Designing an antibody Fv against an Rrf2 family regulator

The site on this Rrf2 family transcriptional regulator from Ignavibacteria mixes aromatic and aliphatic side chains with lysines, aspartates and exposed backbone. A binder must cover the greasy parts while accommodating the polar groups beside them. All structures and binding changes here are computed by a model, not measured.

Target: MRRKGLIVTLTVTKKSSMSSSVKLSTAVKALCHLAKVFPDPQNSNEIAESIGVNASKLRQIMSSLLKAEIVGSSKGSGGGFYLLQDFTELSLFEIYSALEDRKIMDFDVADASKAKDTEMNSYNNYFYDFYAKIQNQIEEEMKNTKLKNIKGVYDEANK

Starting design: VH: QVQLVQSGAEVKKPGSSVKVSCKASGGSFGDDVNAISWVRQAPGQGLEWMGGILIPAGKTNYAQKFQGRVTITADESTSTAYMELSSLRSEDTAVYYCARIAKYYSLDVWGQGTTVTVSS VL: DIQMTQSPSSVSTSVGDRVTITCRASQDILSFLAWYQQKPGKAPKLLIYDASSLQSGVPSRFSGSGSGTDFTLTISTLQPEDFATYYCQQGLSLSFTFGGGTKVDIK

Computed backbone of the complex, before any changes:
């Protein structure tokens, strides 16, 4: 029998987590690039070229980071995005929250308050509490993961 | 070739304030200079970072030692940054430098320095 | 605050000698370490950024190495114009700190 953690992992992947994880990893790469060239503004094409991604998709990500005030934007020719927050204190949770307007996991568990069957309500309550606990653990892990601690990104960017 | 040109030497009394300017020459704020640090050096002493400003955002960071006494501002229209230090004491006697923050958080262009002497 | 400990505080040396200056950070600063040269009455001059990258116009006898907490500036063959005070600087946290300096004097 598979563990419940594996079921949770599969659910996250199935709910387009591949797209969300690509957004997150792309945002991390862009922000590490901006930290490296701080304080010089970088347009979407310059960032996309540096980190090897599609410029159109990057523009959507940069718009989300701008809205969350993780990056700023300067006007005029030679304008672009610049890192607004201290990258040493910026967590994966803050970046993910800027990119997504929903929970990291979307639990497909019936609302326990609507169940009429007492036995089924007990099952729903158990899984609701279980997934809420897992969600909190994921969020805490993301809050504890700072951008500066993602080793591979900085080592390659420096060399 | 960007240069940073600072205001002239100042003699101040204890308890007063000083405001040092730092003007970009051969470049402008927003294009060639996007962040400035202020660094001071007392006679015979090492370098001491005071604070800095990210110019497009107007966002400042201050060393804890100077928190509450230092105010750093920038004016993009004149390409000039300012550092104001209040409640001056004799130990604030130093040369005050501005410097451009560049890639990898290095300080690649420095002003000539402004001597501030605090004496009765 | 990240403290930067520089050693030695001074060195007495001769033209042609190899000079090594060390800088230790109180915590991991990756490679975000810069080296400066300062002569009396002058502003500091950037020599090395990103721990090992040579600033434009700086002679190749200057080199930097290290990452994490331990960093080294090396002058391979000291020239008469290299007698100066040298400072390391970290900028990882946007709360920059300098080492105490190393004075390189003629023996």
């Amino acid at each position: 029998m598979r563990r419940k953690g594996l079921i949770v992992t599969l659910t996250v992947t199935k709910k387009s987590s591949m797209s969300s994880s690509v957004k997150l990893s792309t945002a991390v790469k862009a922000l590490c690039h901006l930290a490296k060239v701080f304080p010089d503004p970088q347009n979407s094409n310059e960032i996309a070229e540096s980190i090897g991604v599609n410029a159109s998709k990057l523009r959507q990500i940069m718009s989300s980071l701008l809205k969350a005030e993780i990056v700023g934007s300067s006007k005029g020719s030679g304008g672009g995005f610049y890192l607004l927050q201290d990258f040493t204190e910026l967590s994966l949770f803050e970046i993910y929250s800027a990119l997504e307007d929903r929970k990291i996991m979307d639990f497909d568990v019936a609302d326990a308050s609507k169940a009429k069957d007492t036995e089924m309500n007990s099952y729903n309550n158990y899984f609701y509490d279980f997934y809420a606990k897992i969600q909190n653990q994921i969020e805490e892990e993301m809050k504890n993961t700072k951008l500066k601690n993602i080793k591979g990104v900085y080592d390659e960017a420096n060399k | 070739q960007v240069q940073l040109v600072q205001s002239g030497a100042e003699v101040k009394k204890p308890g007063s304030s000083v405001k040092v300017s730092c003007k970009a020459s051969g470049g402008s704020f927003g294009d060639d200079v996007n962040a400035i640090s202020w660094v001071r050096q007392a006679p015979g002493q090492g370098l001491e970072w005071m604070g800095g400003i990210l110019i497009p955002a107007g966002k400042t960071n201050y060393a804890q030692k100077f928190q509450g006494r230092v105010t750093i501002t920038a004016d993009e229209s004149t390409s000039t940054a300012y550092m104001e230090l209040s409640s001056l004491r004799s130990e604030d006697t130093a040369v005050y430098y501005c410097a451009r923050i560049a890639k990898y958080y290095s300080l690649d262009v420095w002003g000539q320095g402004t001597t501030v002497t605090v004496s009765s | 605050d990240i403290q930067m400990t520089q050693s030695p505080s001074s060195v007495s040396t001769s033209v042609g000698d190899r000079v090594t200056i060390t800088c230790r950070a109180s915590q991991d600063i990756l490679s975000f370490l810069a080296w400066y040269q300062q002569k009396p009455g002058k502003a500091p001059k950037l020599l090395i950024y990103d721990a090992s990258s040579l600033q434009s116009g700086v002679p190749s006898r200057f080199s930097g190495s290290g990452s994490g907490t331990d960093f080294t500036l090396t002058i391979s063959t000291l020239q008469p114009e290299d007698f100066a005070t040298y400072y390391c600087q970290q900028g990882l946290s946007l709360s920059f700190t300098f080492g105490g300096g190393t004075k390189v004097d003629i023996k």

Binder residues are marked VH or VL, and all others belong to the target. Numbering is sequential along each chain and follows no antibody scheme.

1. In the starting design, VH N34 rests against P39, and VH Y105 against F38 and F87. Determine whether predicted binding rises after VH N34→W with VH Y105→W. No, it falls sharply, and the pair is dropped. VH W34 adds contacts with P41 and S74, and VH W105 adds a hydrogen bond to the A35 backbone, but VL L94 loses F38. The bulky rings may disturb the fit, though neither can be blamed alone.

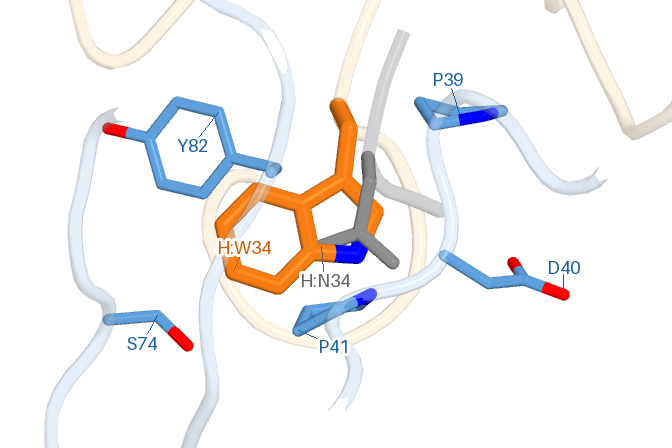
VH N34→W near target P39, P41 and S74, with the old side chain gray, the new one orange and target residues blue. Only one of the repeated predictions is pictured each time, with dashes for its possible hydrogen bonds; a bond that most other predictions lack is treated as absent in the text.

2. VL L94, in CDR-L3, lies against F38 and D86. Does VL L94→F make the modelled association less stable? No, stability is about the same, and leucine stays. The ring only grazes F38, and VL L92 loses contact with F87. Since these losses cost little, this position seems somewhat forgiving.

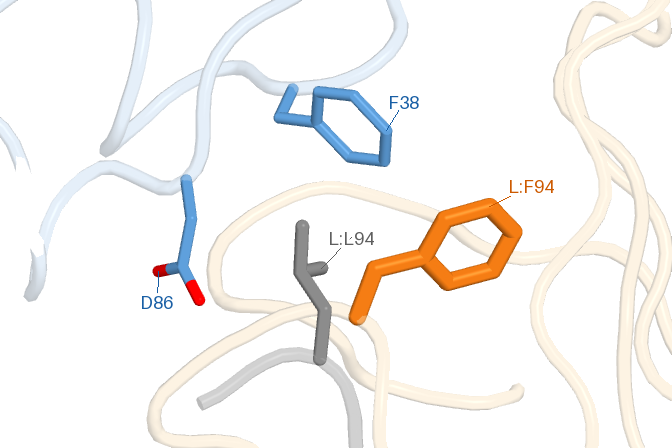
VL L94→F beside target F38 and D86.

3. VH Y104, in CDR-H3, leans on K36, and their backbones share a hydrogen bond. Would the binder be expected to bind better or worse after VH Y104→R? Worse, so tyrosine stays. Arginine leaves K36 to hydrogen-bond with N158 and the A157 backbone. Bonds near the target's chain end are probably a poor trade for the hold on K36.

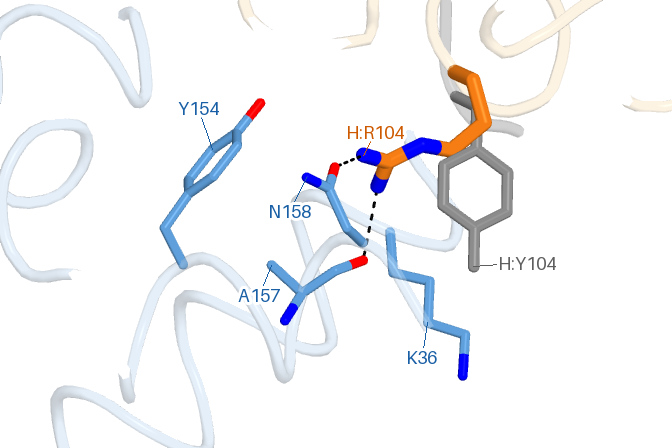
VH Y104→R with target K36, Y154, A157 and N158.

4. VH K103 only brushes K36, V37 and F38. How does VH K103→R change predicted affinity? It probably leaves it unchanged, and the mutation is not kept. Arginine just skims K36 and F38, so one loosely engaged positive side chain replaces another.

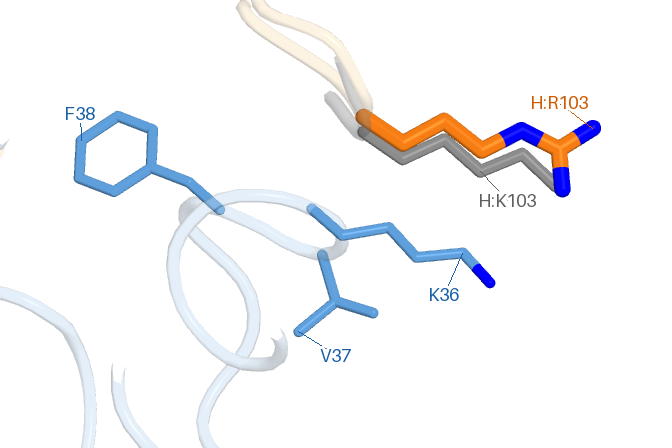
VH K103→R near target K36, V37 and F38.

5. VL S31, in CDR-L1, has no lasting contact with the target. Hypothetically, would VL S31→A make this binder worse or better? Neither, by prediction, and serine stays. Alanine makes no lasting contact either, so the lost hydroxyl presumably did little at the interface.

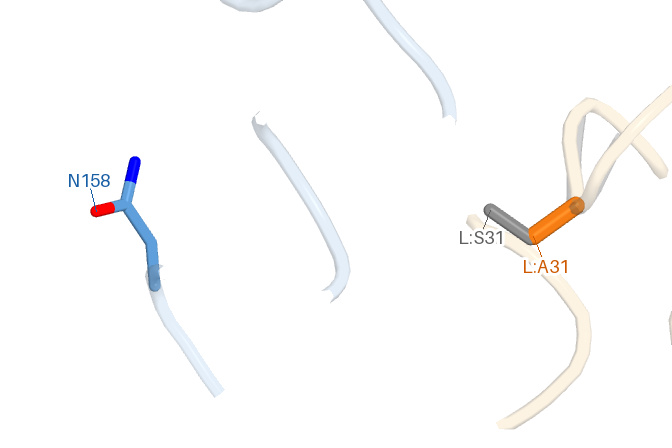
VL S31→A with target N158.

6. VH L54, in CDR-H2, sits against F38 and Y82. Determine whether computed binding rises after VH L54→G. No, it falls steeply, and leucine is retained. Glycine loses both contacts, and VL L94 also leaves F38. That residue gains a backbone hydrogen bond to D86, and VH K103 settles against V37, but these apparently cannot replace a hydrophobic side chain bridging two aromatic rings.

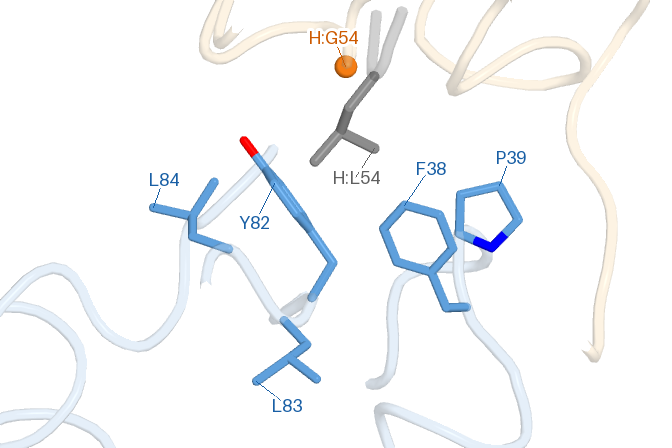
VH L54→G near target F38, P39 and Y82.

7. VH N34 still touches P39, and VH Y105 still touches F38 and F87. Does VH N34→L with VH Y105→F make the predicted association less stable? Yes, it does, and both are discarded. VH L34 reaches P39 and P41, VH F105 trades F87 for A35, and VL L94 again loses F38. Either mutation could be responsible, but neither this pair nor the tryptophans offer support for simply making these positions greasier.

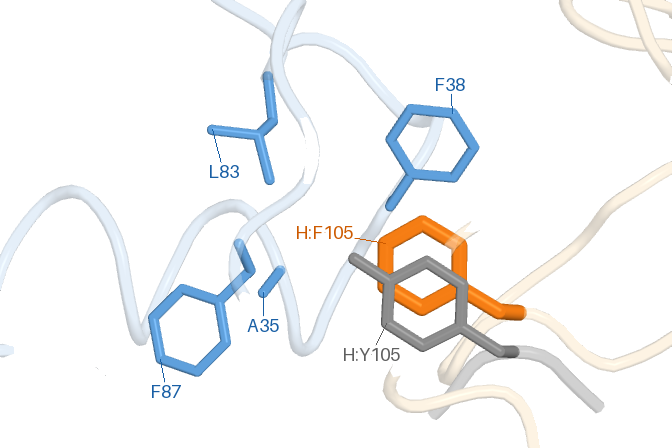
VH Y105→F among target A35, F38, L83 and F87.

8. VL L92, in CDR-L3, contacts F87 and T88. Would the modelled binder bind better or worse after VL L92→Q? Better, and this becomes the best design so far. Glutamine stays against T88 and hydrogen-bonds to it. Elsewhere VL D50 bonds to Y154, VL S93 meets D86, and VH Y105 meets A35. An amide probably suits this polar edge because it can pair with groups that leucine only covers.

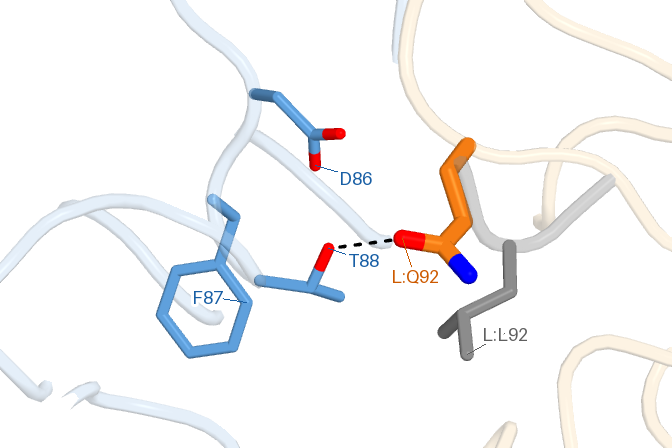
VL L92→Q beside target D86, F87 and T88.

9. In the design carrying VL Q92, VH Y105 lies against A35 and F38. How does VH Y105→T change computed affinity? It probably lowers it, so tyrosine stays. Threonine hardly reaches F38. VL L94 gains contact with D86, but VL Q92 loses its bond to T88 and VL S93 leaves D86. The short side chain likely cannot fill the ring's space.

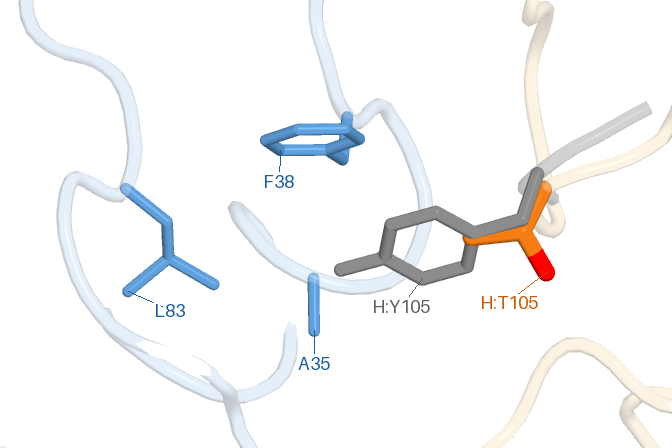
VH Y105→T near target A35, F38 and L83.

10. VL L30 and VL F32 both rest on Y154. Hypothetically, would VL L30→F with VL F32→L make this binder worse or better? Much worse, the model predicts, and the swap is rejected. The binder shifts on the target: VL F30 meets K148, VL L32 has no stable contact, and the hydrogen bonds to Y154 and T88 disappear. The loop's overall composition is unchanged, so where the ring sits seems to matter, although the two mutations cannot be separated.

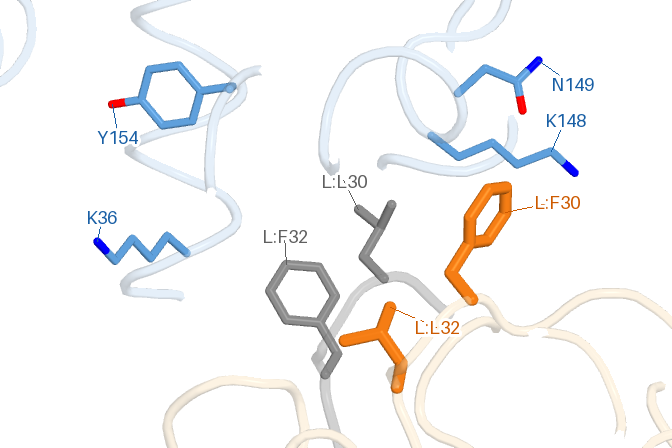
VL L30→F and VL F32→L with target K36, K148, N149 and Y154.

11. VL Q92 touches T88 and hydrogen-bonds to it. Determine whether predicted binding rises after VL Q92→N. No, it stays flat, and glutamine remains. Asparagine contacts and hydrogen-bonds to both D86 and T88. The amide appears to count for more than the length of its linker.

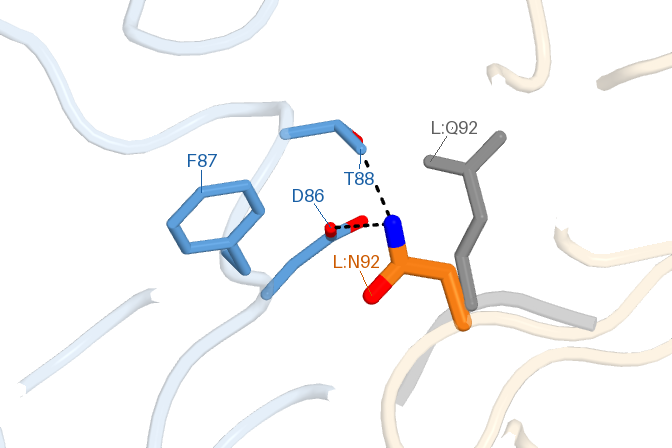
VL Q92→N beside target D86, F87 and T88.

12. VH K103 grazes K36, V37 and F38, while VL S93 touches D86. Does VH K103→R with VL S93→Y make the modelled association less stable? No, it becomes more stable, and both join VL Q92 in the best design so far. VL Y93 spreads across F38 and L83 through D86, hydrogen-bonding to the backbone of L83 and L84. VH R103 contacts V37 and forms a salt bridge with D40, which loses a hydrogen bond from VH N34. VH Y105 also bonds to the A35 backbone. Arginine alone changed little in trial 4, which points toward the tyrosine, but the new salt bridge may contribute too.

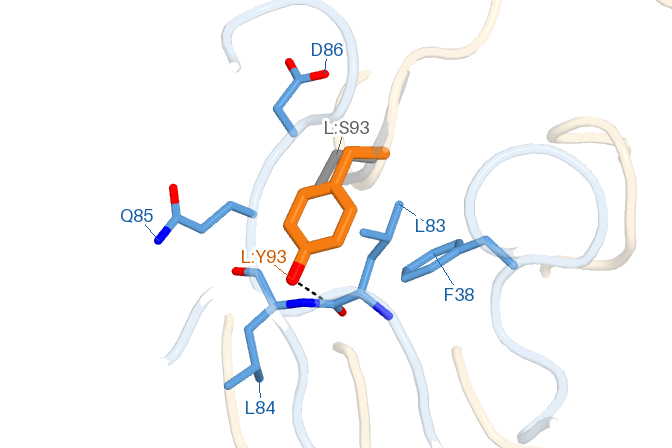
VL S93→Y with target F38, L83, L84, Q85 and D86.

13. VL Y93 now covers F38 and L83 through D86, bonding to the target's backbone. Would the binder be expected to bind better or worse after VL Y93→R? Far worse, so tyrosine is kept. Arginine touches only Q85 and D86, with no salt bridge and neither backbone bond. This spot seems to need a flat ring tipped with a hydroxyl, which a long cation cannot mimic.

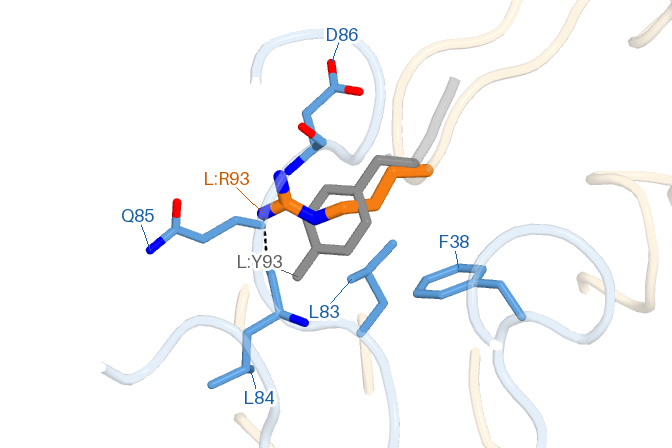
VL Y93→R with target F38, L83, L84, Q85 and D86.

14. VL F32 at this point rests against K36 and Y154. How does VL F32→Y change predicted affinity? It probably raises it, and the mutation enters the best design so far. The ring now lies against F87 and K151 and hydrogen-bonds to K151. VH A57 gains Y82 and VH R103 sits closer against D40, while VH Y104 loses its backbone bond to K36 and VH Y105 loses packing against A35. The hydroxyl likely adds a polar anchor while preserving aromatic bulk.

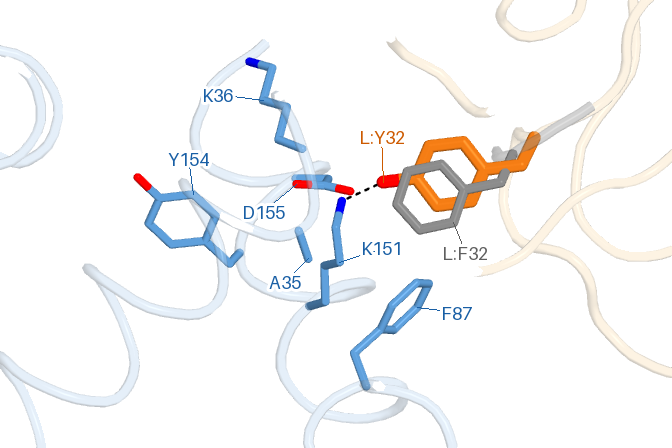
VL F32→Y with target K36, F87, K151 and Y154.

15. VL Y32 engages F87 and K151, while VL Y93 covers F38, L83 and Q85 through F87. Hypothetically, would VL Y32→E with VL Y93→E make this binder worse or better? Far worse in the prediction, and both tyrosines stay. VL E32 forms a salt bridge with K151 but sits near D155, and VL E93 approaches E89. VH Y105 and VL Q92 also lose F87. Charge repulsion and lost ring packing plausibly outweigh the salt bridge, though each mutation's share is unknown.

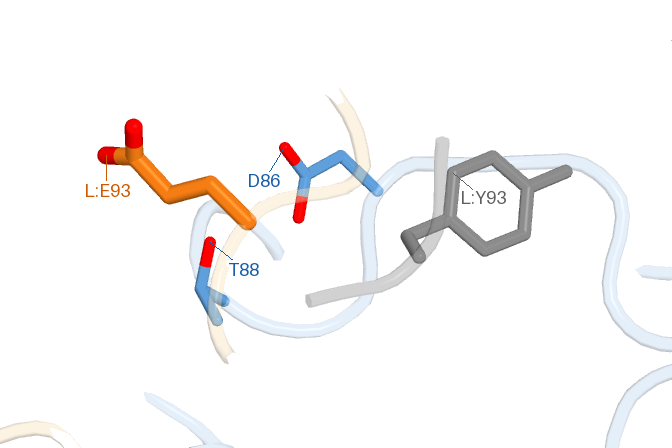
VL Y93→E near target D86 and T88, with the old binder overlaid on the new pose.

16. VH G30, in CDR-H1, makes no persistent target contact. Determine whether computed binding rises after VH G30→I. No, it stays level, and glycine remains. Isoleucine finds no steady partner either, so its hydrophobic surface presumably goes unused.

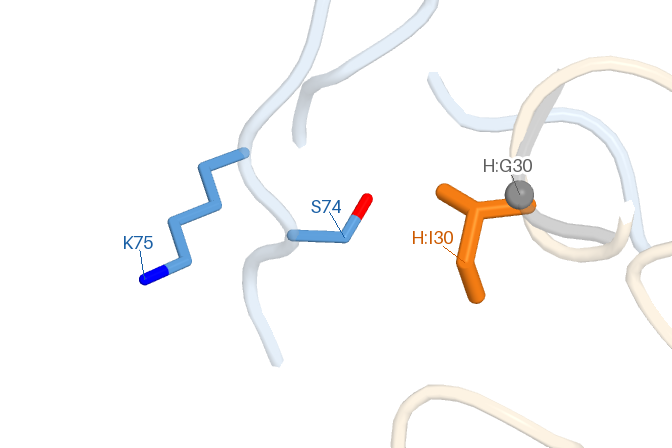
VH G30→I with target S74 and K75.

The best design overall comes from trial 14 and carries VH K103→R, VL F32→Y, VL L92→Q and VL S93→Y. It is predicted to bind far better than the start, and its interface is modelled with confidence.

Final design: VH: QVQLVQSGAEVKKPGSSVKVSCKASGGSFGDDVNAISWVRQAPGQGLEWMGGILIPAGKTNYAQKFQGRVTITADESTSTAYMELSSLRSEDTAVYYCARIARYYSLDVWGQGTTVTVSS VL: DIQMTQSPSSVSTSVGDRVTITCRASQDILSYLAWYQQKPGKAPKLLIYDASSLQSGVPSRFSGSGSGTDFTLTISTLQPEDFATYYCQQGQYLSFTFGGGTKVDIK

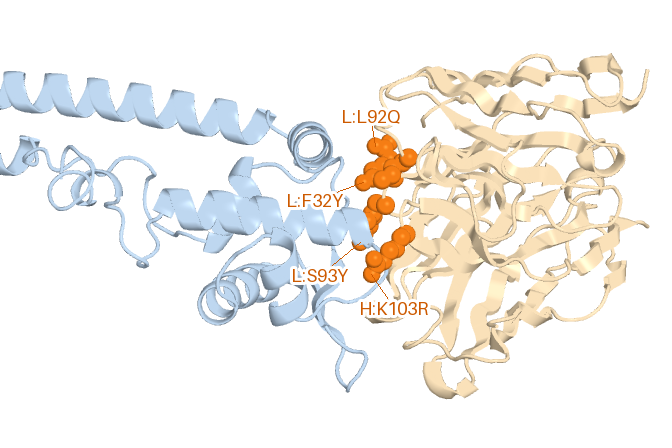
The final complex, with the target pale blue, the binder pale orange and the side chains that differ from the start as orange spheres.

The predictions favor covering the target's F38, Y82 and F87 with well-fitted hydrophobic or aromatic side chains: leucine at VH 54 and tyrosines at VH 105, VL 93 and VL 32. These tyrosines also hydrogen-bond, respectively, to the A35 backbone, the L83 and L84 backbone, and K151. Around them, the models favor tyrosine at VH 104 against K36 and an amide at VL 92 beside T88, where the final glutamine bonds to K148. Arginine at VH 103 pairs with D40, though its own benefit is unproven.

The predictions argue against shrinking VH 54 or VH 105, replacing the interface tyrosines with charged residues, swapping VL 30 and VL 32, or making VH 34 and VH 105 more hydrophobic together. The mutations tried at VH 30, VL 31 and VL 94 offer no predicted gain.